Designing a nanobody against a sigma-70 family sigma factor

A tryptophan stands out on one helix of this target, a sigma-70 family RNA polymerase sigma factor, beside a tyrosine and near a lysine-bearing stretch that runs from helix into loop. The binder is a nanobody. All structures and binding effects here are computed estimates that only experiments could confirm.

Target sequence: MYVIDNEQYTILKETAAKFIPAEDLDDLVHEVFLQLYESPEKLKKLIKNNNLKWYFIRTCKNNYYSKTSKYHYKYRRLHKEITFTNDLMRYNFVLKTEKIYFIKDSELINKLLEELYWYDRELFKLYVLGDNDGKSYTYSSLSKKTKISRMNIYITIKKVKKHIKNRLKEIRNGL

Starting nanobody: DVQLVESGGGLVQPGGSLRLSCAASESSLSSYVMAWYRQGPGEQRELVAVIFPEGIALYADSVKGRFTISRDNAKNMVYLLMSNLRPEDTAVYYCNRMNGGPWGQGTQVTVSS

Co-folded model of the target and the binder:
């Protein structure tokens, strides 16, 4: 019912391309679709009422141009050209999107990551730390590199971030 | 439908090595995320290693540093090189697409003195 087929996806992406620079287009379009899938009853209503196109385009414009939007905060801060001097800085940079601030100890991060199922942990580490080229991944570039869908990457990364957030709350509260 | 055939298992002493092979008939594997799984006696099947189409590999903690997954897209093959084998590696080994279809027969690996 709330499934978006390839033809619909292509039409929406081409329409958004009129407003969004090519280098940001794929990531923005995918992020807006992920937001829609997180609200399936909203997506269902938009499809049923034939309002999906107008909502999608408005949402793309708002997310791209707003400094407070979920896309703008997450995507633009991650793609900001920053020289990272160690793995801890990379983890803290990525975890800011979940309001996880100021992890001082790489041993703590490694301990929390070791609590996860190994596949989720290793995919997250690949995302955050990159491969031997030393380049960081976006959801889009990791998707291209691995052929895993952006949606599945997002789901895995979100699961890891949620685990870290919950465990840090427990540690802070003495649980 | 992709039919996968595992081979290369056998009996080996602790510390030994084996190379498992996974062949597909009828369909190319080159675009898929491929994986090796194993199932020990009375246990659930578990994911051991993953290889992405462009060659990046990920490993379970229990095998990291000892096992190497690789692929040869020209031959439509996926491999698992197992070294420094231990008795706890004893299992039936299966290859499949990650989140994939029907399981093959698998290949038995037995590590025993």
């Amino acid at each position: 019912m709330y499934v978006i087929d390839n033809e619909q996806y292509t039409i929406l992406k081409e329409t958004a391309a009129k407003f969004i620079p090519a280098e940001d287009l794929d990531d923005l379009v995918h992020e807006v679709f992920l937001q829609l899938y997180e609200s399936p009853e909203k997506l269902k209503k938009l499809i049923k009422n034939n309002n999906l196109k107008w909502y999608f385009i408005r949402t793309c414009k708002n997310n791209y141009y707003s400094k407070t939007s979920k896309y703008h905060y997450k995507y633009r801060r991650l793609h900001k050209e920053i020289t990272f001097t160690n793995d801890l800085m990379r983890y803290n940079f990525v975890l800011k999107t979940e309001k996880i601030y100021f992890i001082k100890d790489s041993e703590l991060i490694n301990k929390l990551l070791e609590e996860l199922y190994w596949y989720d942990r290793e995919l997250f580490k690949l995302y955050v730390l990159g491969d031997n080229d030393g380049k960081s991944y976006t959801y889009s570039s990791l998707s291209k590199k691995t052929k895993i869908s952006r949606m599945n990457i997002y789901i895995t990364i979100k699961k890891v971030k949620k685990h870290i957030k919950n465990r840090l709350k427990e540690i802070r509260n003495g649980l | 439908d992709v039919q996968l055939v595992e081979s290369g298992g056998g009996l080996v002493q602790p510390g030994g090595s084996l190379r498992l092979s996974c062949a597909a008939s009828e369909s190319s594997l080159s675009s898929y995320v491929m994986a090796w799984y194993r199932q020990g006696p009375g246990e659930q099947r578990e994911l051991v290693a993953v290889i992405f189409p462009e060659g990046i590999a990920l490993y379970a903690d229990s095998v990291k540093g000892r096992f190497t997954i690789s692929r040869d897209n020209a031959k439509n093959m996926v491999y698992l090189l197992m070294s420094n084998l231990r008795p706890e590696d004893t299992a039936v080994y299966y290859c499949n697409r990650m989140n994939g279809g029907p399981w093959g027969q698998g290949t038995q690996v037995t590590v025993s003195s």

Numbering runs sequentially along each chain, with no antibody scheme. The nanobody starts with CDR2 and nearby framework residues against the target's Trp118 and Tyr119, while other CDR2 residues reach the target's Lys145 through Ile148. Each variant is made from, and compared with, the best design so far.

What happens when F52R puts an arginine into CDR2? Computed binding goes down sharply. The binder's Phe52 lies against the target's Thr146 and Ile148, and with arginine no reliable pose emerges. A positive charge probably suits neither this largely nonpolar spot nor the target lysines beside it.

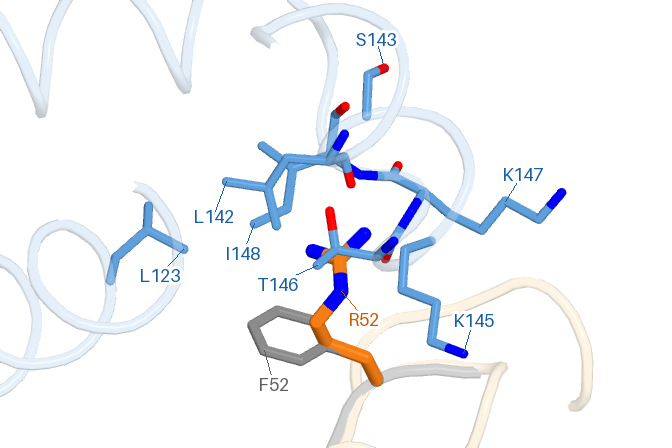
F52R laid onto the earlier design's pose near target Thr146 and Ile148, with the old side chain gray, the new one orange and target residues blue. Dashes in these pictures mark polar contacts in a single prediction; the text follows the consensus of the predictions, so the two can differ.

What does N99E do in CDR3? It is predicted to be helpful. Neither the binder's old asparagine nor its new glutamate holds a steady contact with the target, so the contacts do not explain the gain. Glu99 is carried forward.

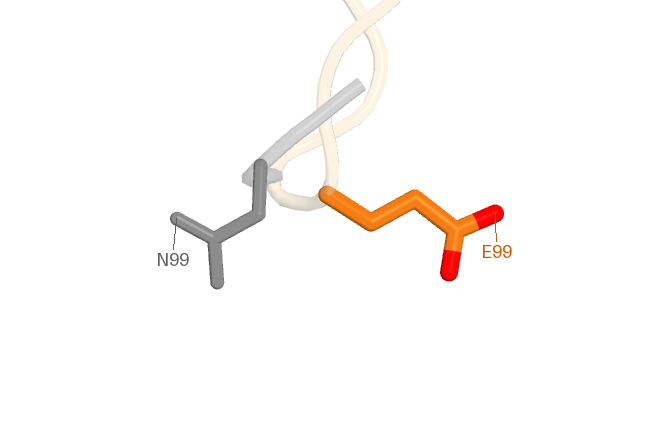
N99E, with no target residue close enough to be drawn.

How do F52L and Y59F fare together in CDR2? The pair is predicted to be very harmful. The binder's Tyr59 only grazes the target's Trp118 and Glu122, whereas its Phe52 rests on Thr146 and Ile148. The variant has no dependable pose. Leucine may be a poor substitute for the flat ring at 52, but the two effects cannot be separated.

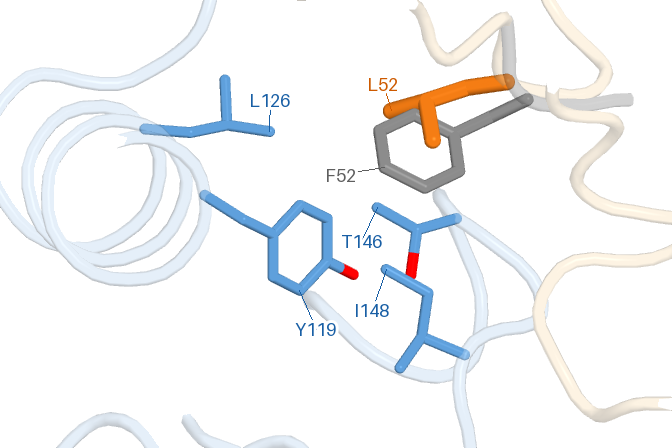
F52L near target Tyr119, Leu126, Thr146 and Ile148.

What follows from V50G, also in CDR2? Computed binding drops steeply. The binder's Val50 sits against the target's Tyr119, and with glycine the complex has no trustworthy pose. Removing the side chain probably leaves a gap beside the tyrosine and may loosen the backbone.

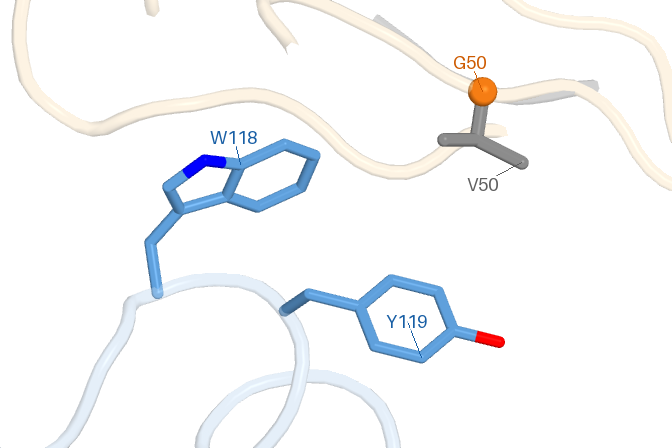
V50G beside target Trp118 and Tyr119.

Can methionine stand in for phenylalanine, as in F52M? The substitution is predicted to be harmful. The binder's Met52 still meets the target's Thr146 and Ile148, but the salt bridge from binder Glu54 to target Lys145 disappears. A flexible chain may hold this part of CDR2 less precisely than a rigid ring.

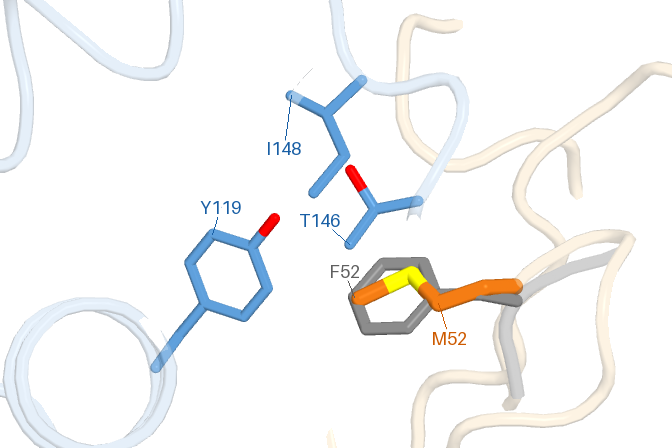
F52M near target Tyr119, Thr146 and Ile148.

What about two prolines in CDR2, E54P and L58P? Computed binding goes down. The binder's Pro54 touches the target's Asp131 and Lys145 but cannot form the salt bridge, and its Pro58 trades target Tyr119 for Trp118 while keeping Glu122. The binder gains CDR1 contacts, yet its Phe52 leaves target Ile148, its Pro53 leaves Lys147, and its Leu47 loses a backbone hydrogen bond to Trp118. The interface seems to shift, and either proline could be responsible.

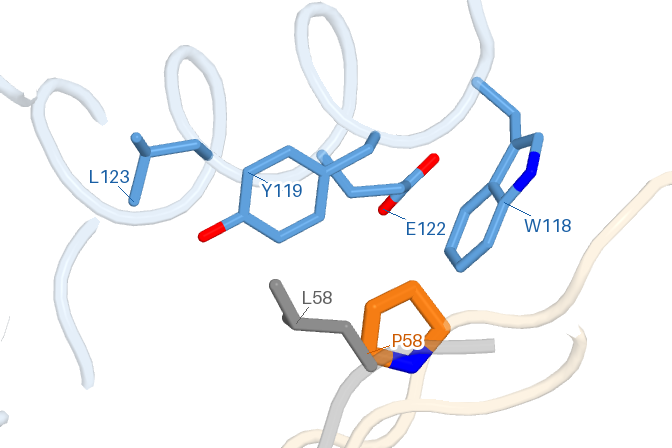
L58P near target Trp118, Tyr119, Glu122 and Leu123.

Does E54D, which keeps the charge, make a difference? It is predicted to be harmful. Like the glutamate, the binder's Asp54 touches the target's Lys145 and forms a salt bridge with it. The contacts leave the loss unexplained, though a shorter side chain may reach the lysine less comfortably.

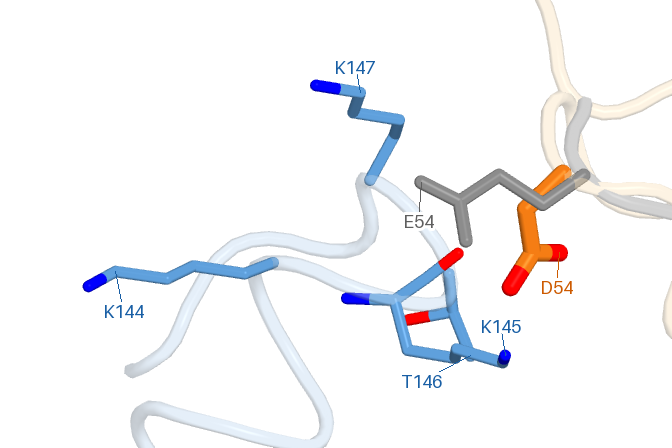
E54D near target Lys144, Lys145, Thr146 and Lys147.

What comes of V33P in CDR1 with L58F in CDR2? Computed binding goes up by a wide margin. The binder's Val33 only brushes target Thr146, whereas Pro33 settles against Lys147 and Ile148. Its Phe58 keeps the leucine's contacts with target Tyr119 and Glu122 and adds Trp118, Leu123 and Leu126. CDR3 also engages further: Met98 and Glu99 reach target Ile148, and Glu99 hydrogen bonds to the backbone of target Ser149. The binder gives up the Leu47 hydrogen bond and Ile56's contact with target Lys145. Broader nonpolar contact plausibly outweighs these losses, though the credit belongs to the pair. Both substitutions are carried forward.

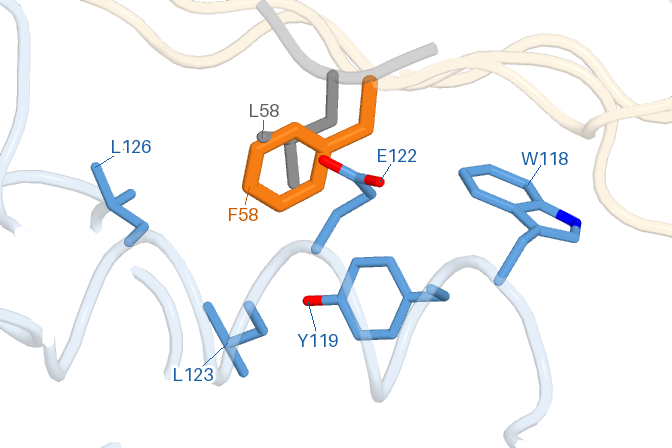
L58F near target Trp118, Tyr119, Glu122, Leu123 and Leu126.

How does the design respond to Y59L in CDR2? The substitution is predicted to be harmless, with no clear gain. Tyrosine and leucine alike only skim the target's Trp118, so the binder's ring here seems to contribute little. Tyr59 stays.

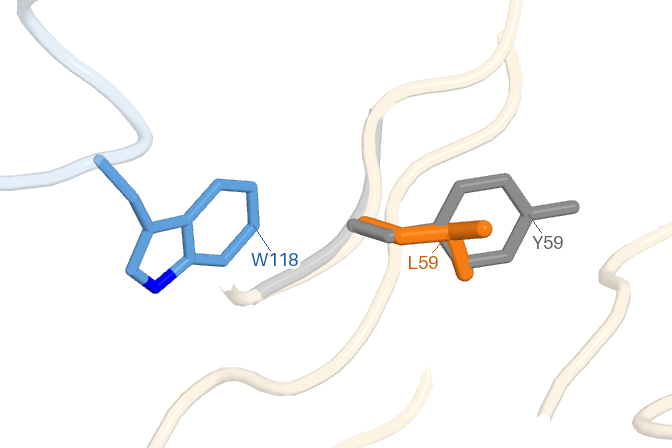
Y59L near target Trp118.

What is the effect of I56N in CDR2 with E99T in CDR3? Together they are predicted to be very harmful. The binder's Ile56 leans on target Leu126, which the polar Asn56 hardly reaches. Its Glu99 lies against target Ile148 and hydrogen bonds to Ser149 and Asn152, while the shorter Thr99 merely grazes Lys147. Binder Met98 also loses Ile148. Both sets of lost contacts could contribute.

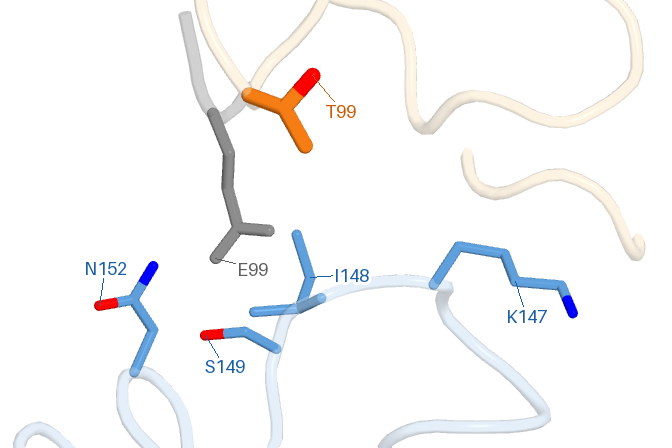
E99T near target Lys147, Ile148, Ser149 and Asn152.

What if S31Y in CDR1 accompanies F58L? Computed binding stays about level. The binder's residue 31 makes only glancing contact with target Lys147 either way. Its Leu58 retains just target Tyr119 and Glu122, but the Leu47 hydrogen bond and Ile56's contact with Lys145 return, perhaps in compensation. This hints that Pro33 matters to the earlier gain, although Tyr31 clouds the comparison. Neither substitution is kept.

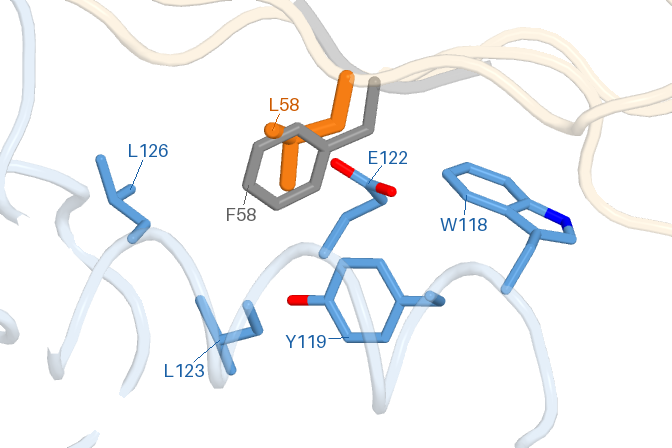
F58L near target Trp118, Tyr119, Glu122, Leu123 and Leu126.

Does a negative charge from S31E change anything? It is predicted to be harmless, leaving computed binding much as it was. The binder's Glu31, like its serine, scarcely meets target Lys147 and forms no salt bridge. The position appears too peripheral to matter much, and Ser31 remains.

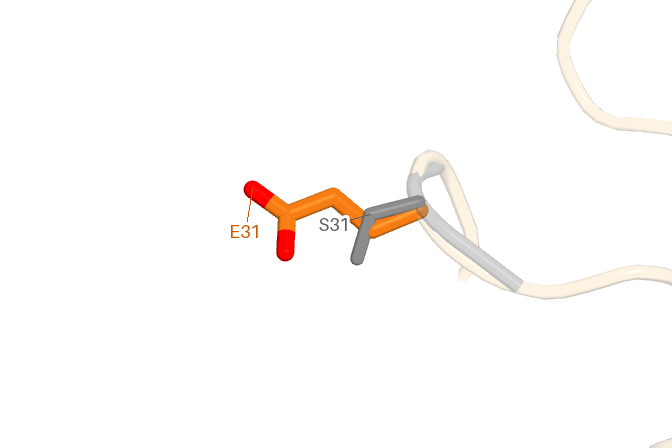
S31E, with no target residue close enough to be drawn.

Where do F52Q and F58L lead? Computed binding goes down greatly. Both binder rings are removed, one from target Thr146 and Ile148 and one from the helix bearing Trp118, and no convincing pose remains. Since Leu58 is tolerated in other designs, the polar glutamine at 52 is the likelier cause.

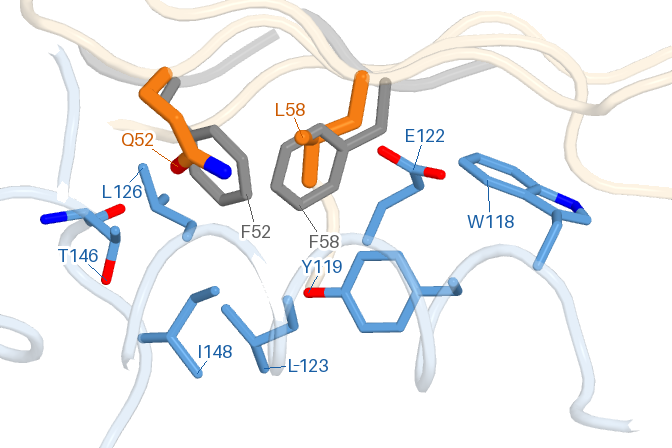
F52Q and F58L near target Trp118, Tyr119, Thr146 and Ile148.

How does P53L in CDR2 combine with E99K? The combination is predicted to be severely harmful. The binder's Leu53 keeps the proline's contact with target Lys147, but its Lys99 makes no lasting contact, forfeiting the hydrogen bonds to Ser149 and Asn152. Binder Pro33 and Met98 both come away from target Ile148. Reversing the charge near a lysine-rich stretch may be to blame, though losing the proline's rigidity could also count.

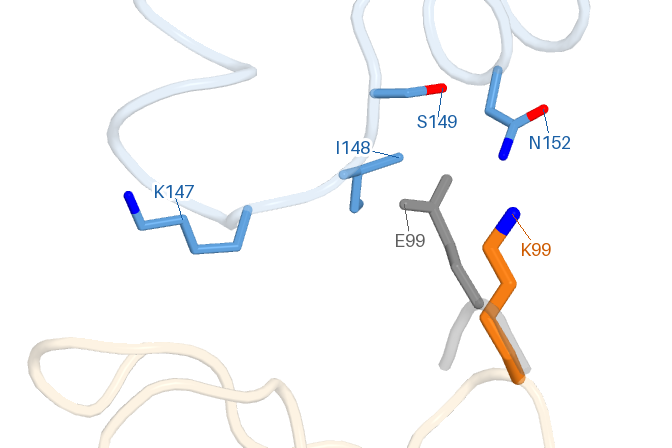
E99K near target Lys147, Ile148, Ser149 and Asn152.

What results from F52I with F58W? Computed binding falls a long way. The binder's Ile52 touches target Thr146 but misses Ile148, while its Trp58 meets the same target residues as the phenylalanine. Binder Ile56 loses target Leu126, and Met98 loses Ile148. A branched side chain at 52 may fit poorly, or the larger ring at 58 may displace its neighbors.

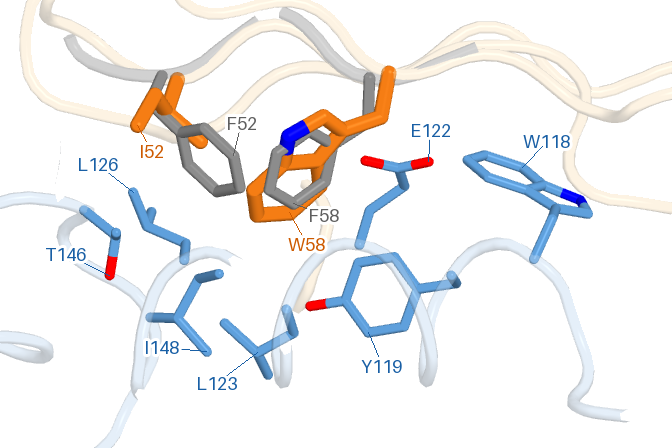
F52I and F58W near target Trp118, Tyr119, Leu126, Thr146 and Ile148.

The best design overall carries V33P, L58F and N99E. Its modelled interface is confident, and it is predicted to bind far better than the starting nanobody.

Final nanobody: DVQLVESGGGLVQPGGSLRLSCAASESSLSSYPMAWYRQGPGEQRELVAVIFPEGIAFYADSVKGRFTISRDNAKNMVYLLMSNLRPEDTAVYYCNRMEGGPWGQGTQVTVSS

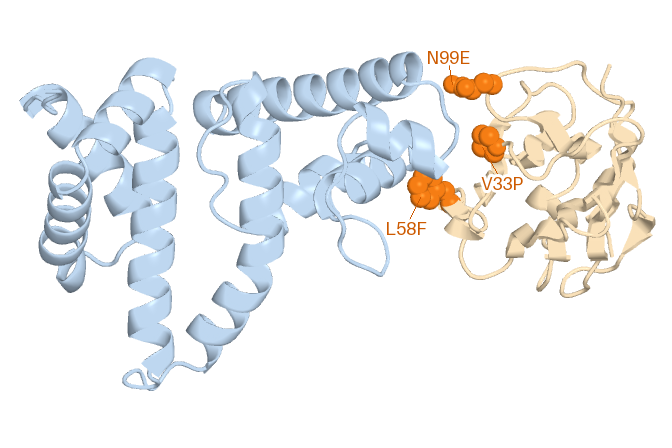
The whole final complex, with the target pale blue, the binder pale orange and the side chains that differ from the start as orange spheres.

The predictions favor a binder that covers two neighboring patches. Against the target's Trp118, Tyr119 and Leu126, they favor nonpolar side chains: valine at binder position 50, isoleucine at 56, and phenylalanine or leucine at 58. Around the target's Thr146 through Ile148, they favor phenylalanine at 52, flanked by prolines at 33 and 53, although neither proline is tested alone. Glutamate is preferred at 54 for the salt bridge to target Lys145, and at 99 for hydrogen bonds to target Ser149 and Asn152. Binder positions 31 and 59 appear tolerant.

The predictions argue against replacing the binder's Phe52, stripping Val50 to glycine or shortening Glu54. On the evidence of paired substitutions, they also discourage prolines at 54 and 58, asparagine at 56, tryptophan at 58, and threonine or lysine at 99.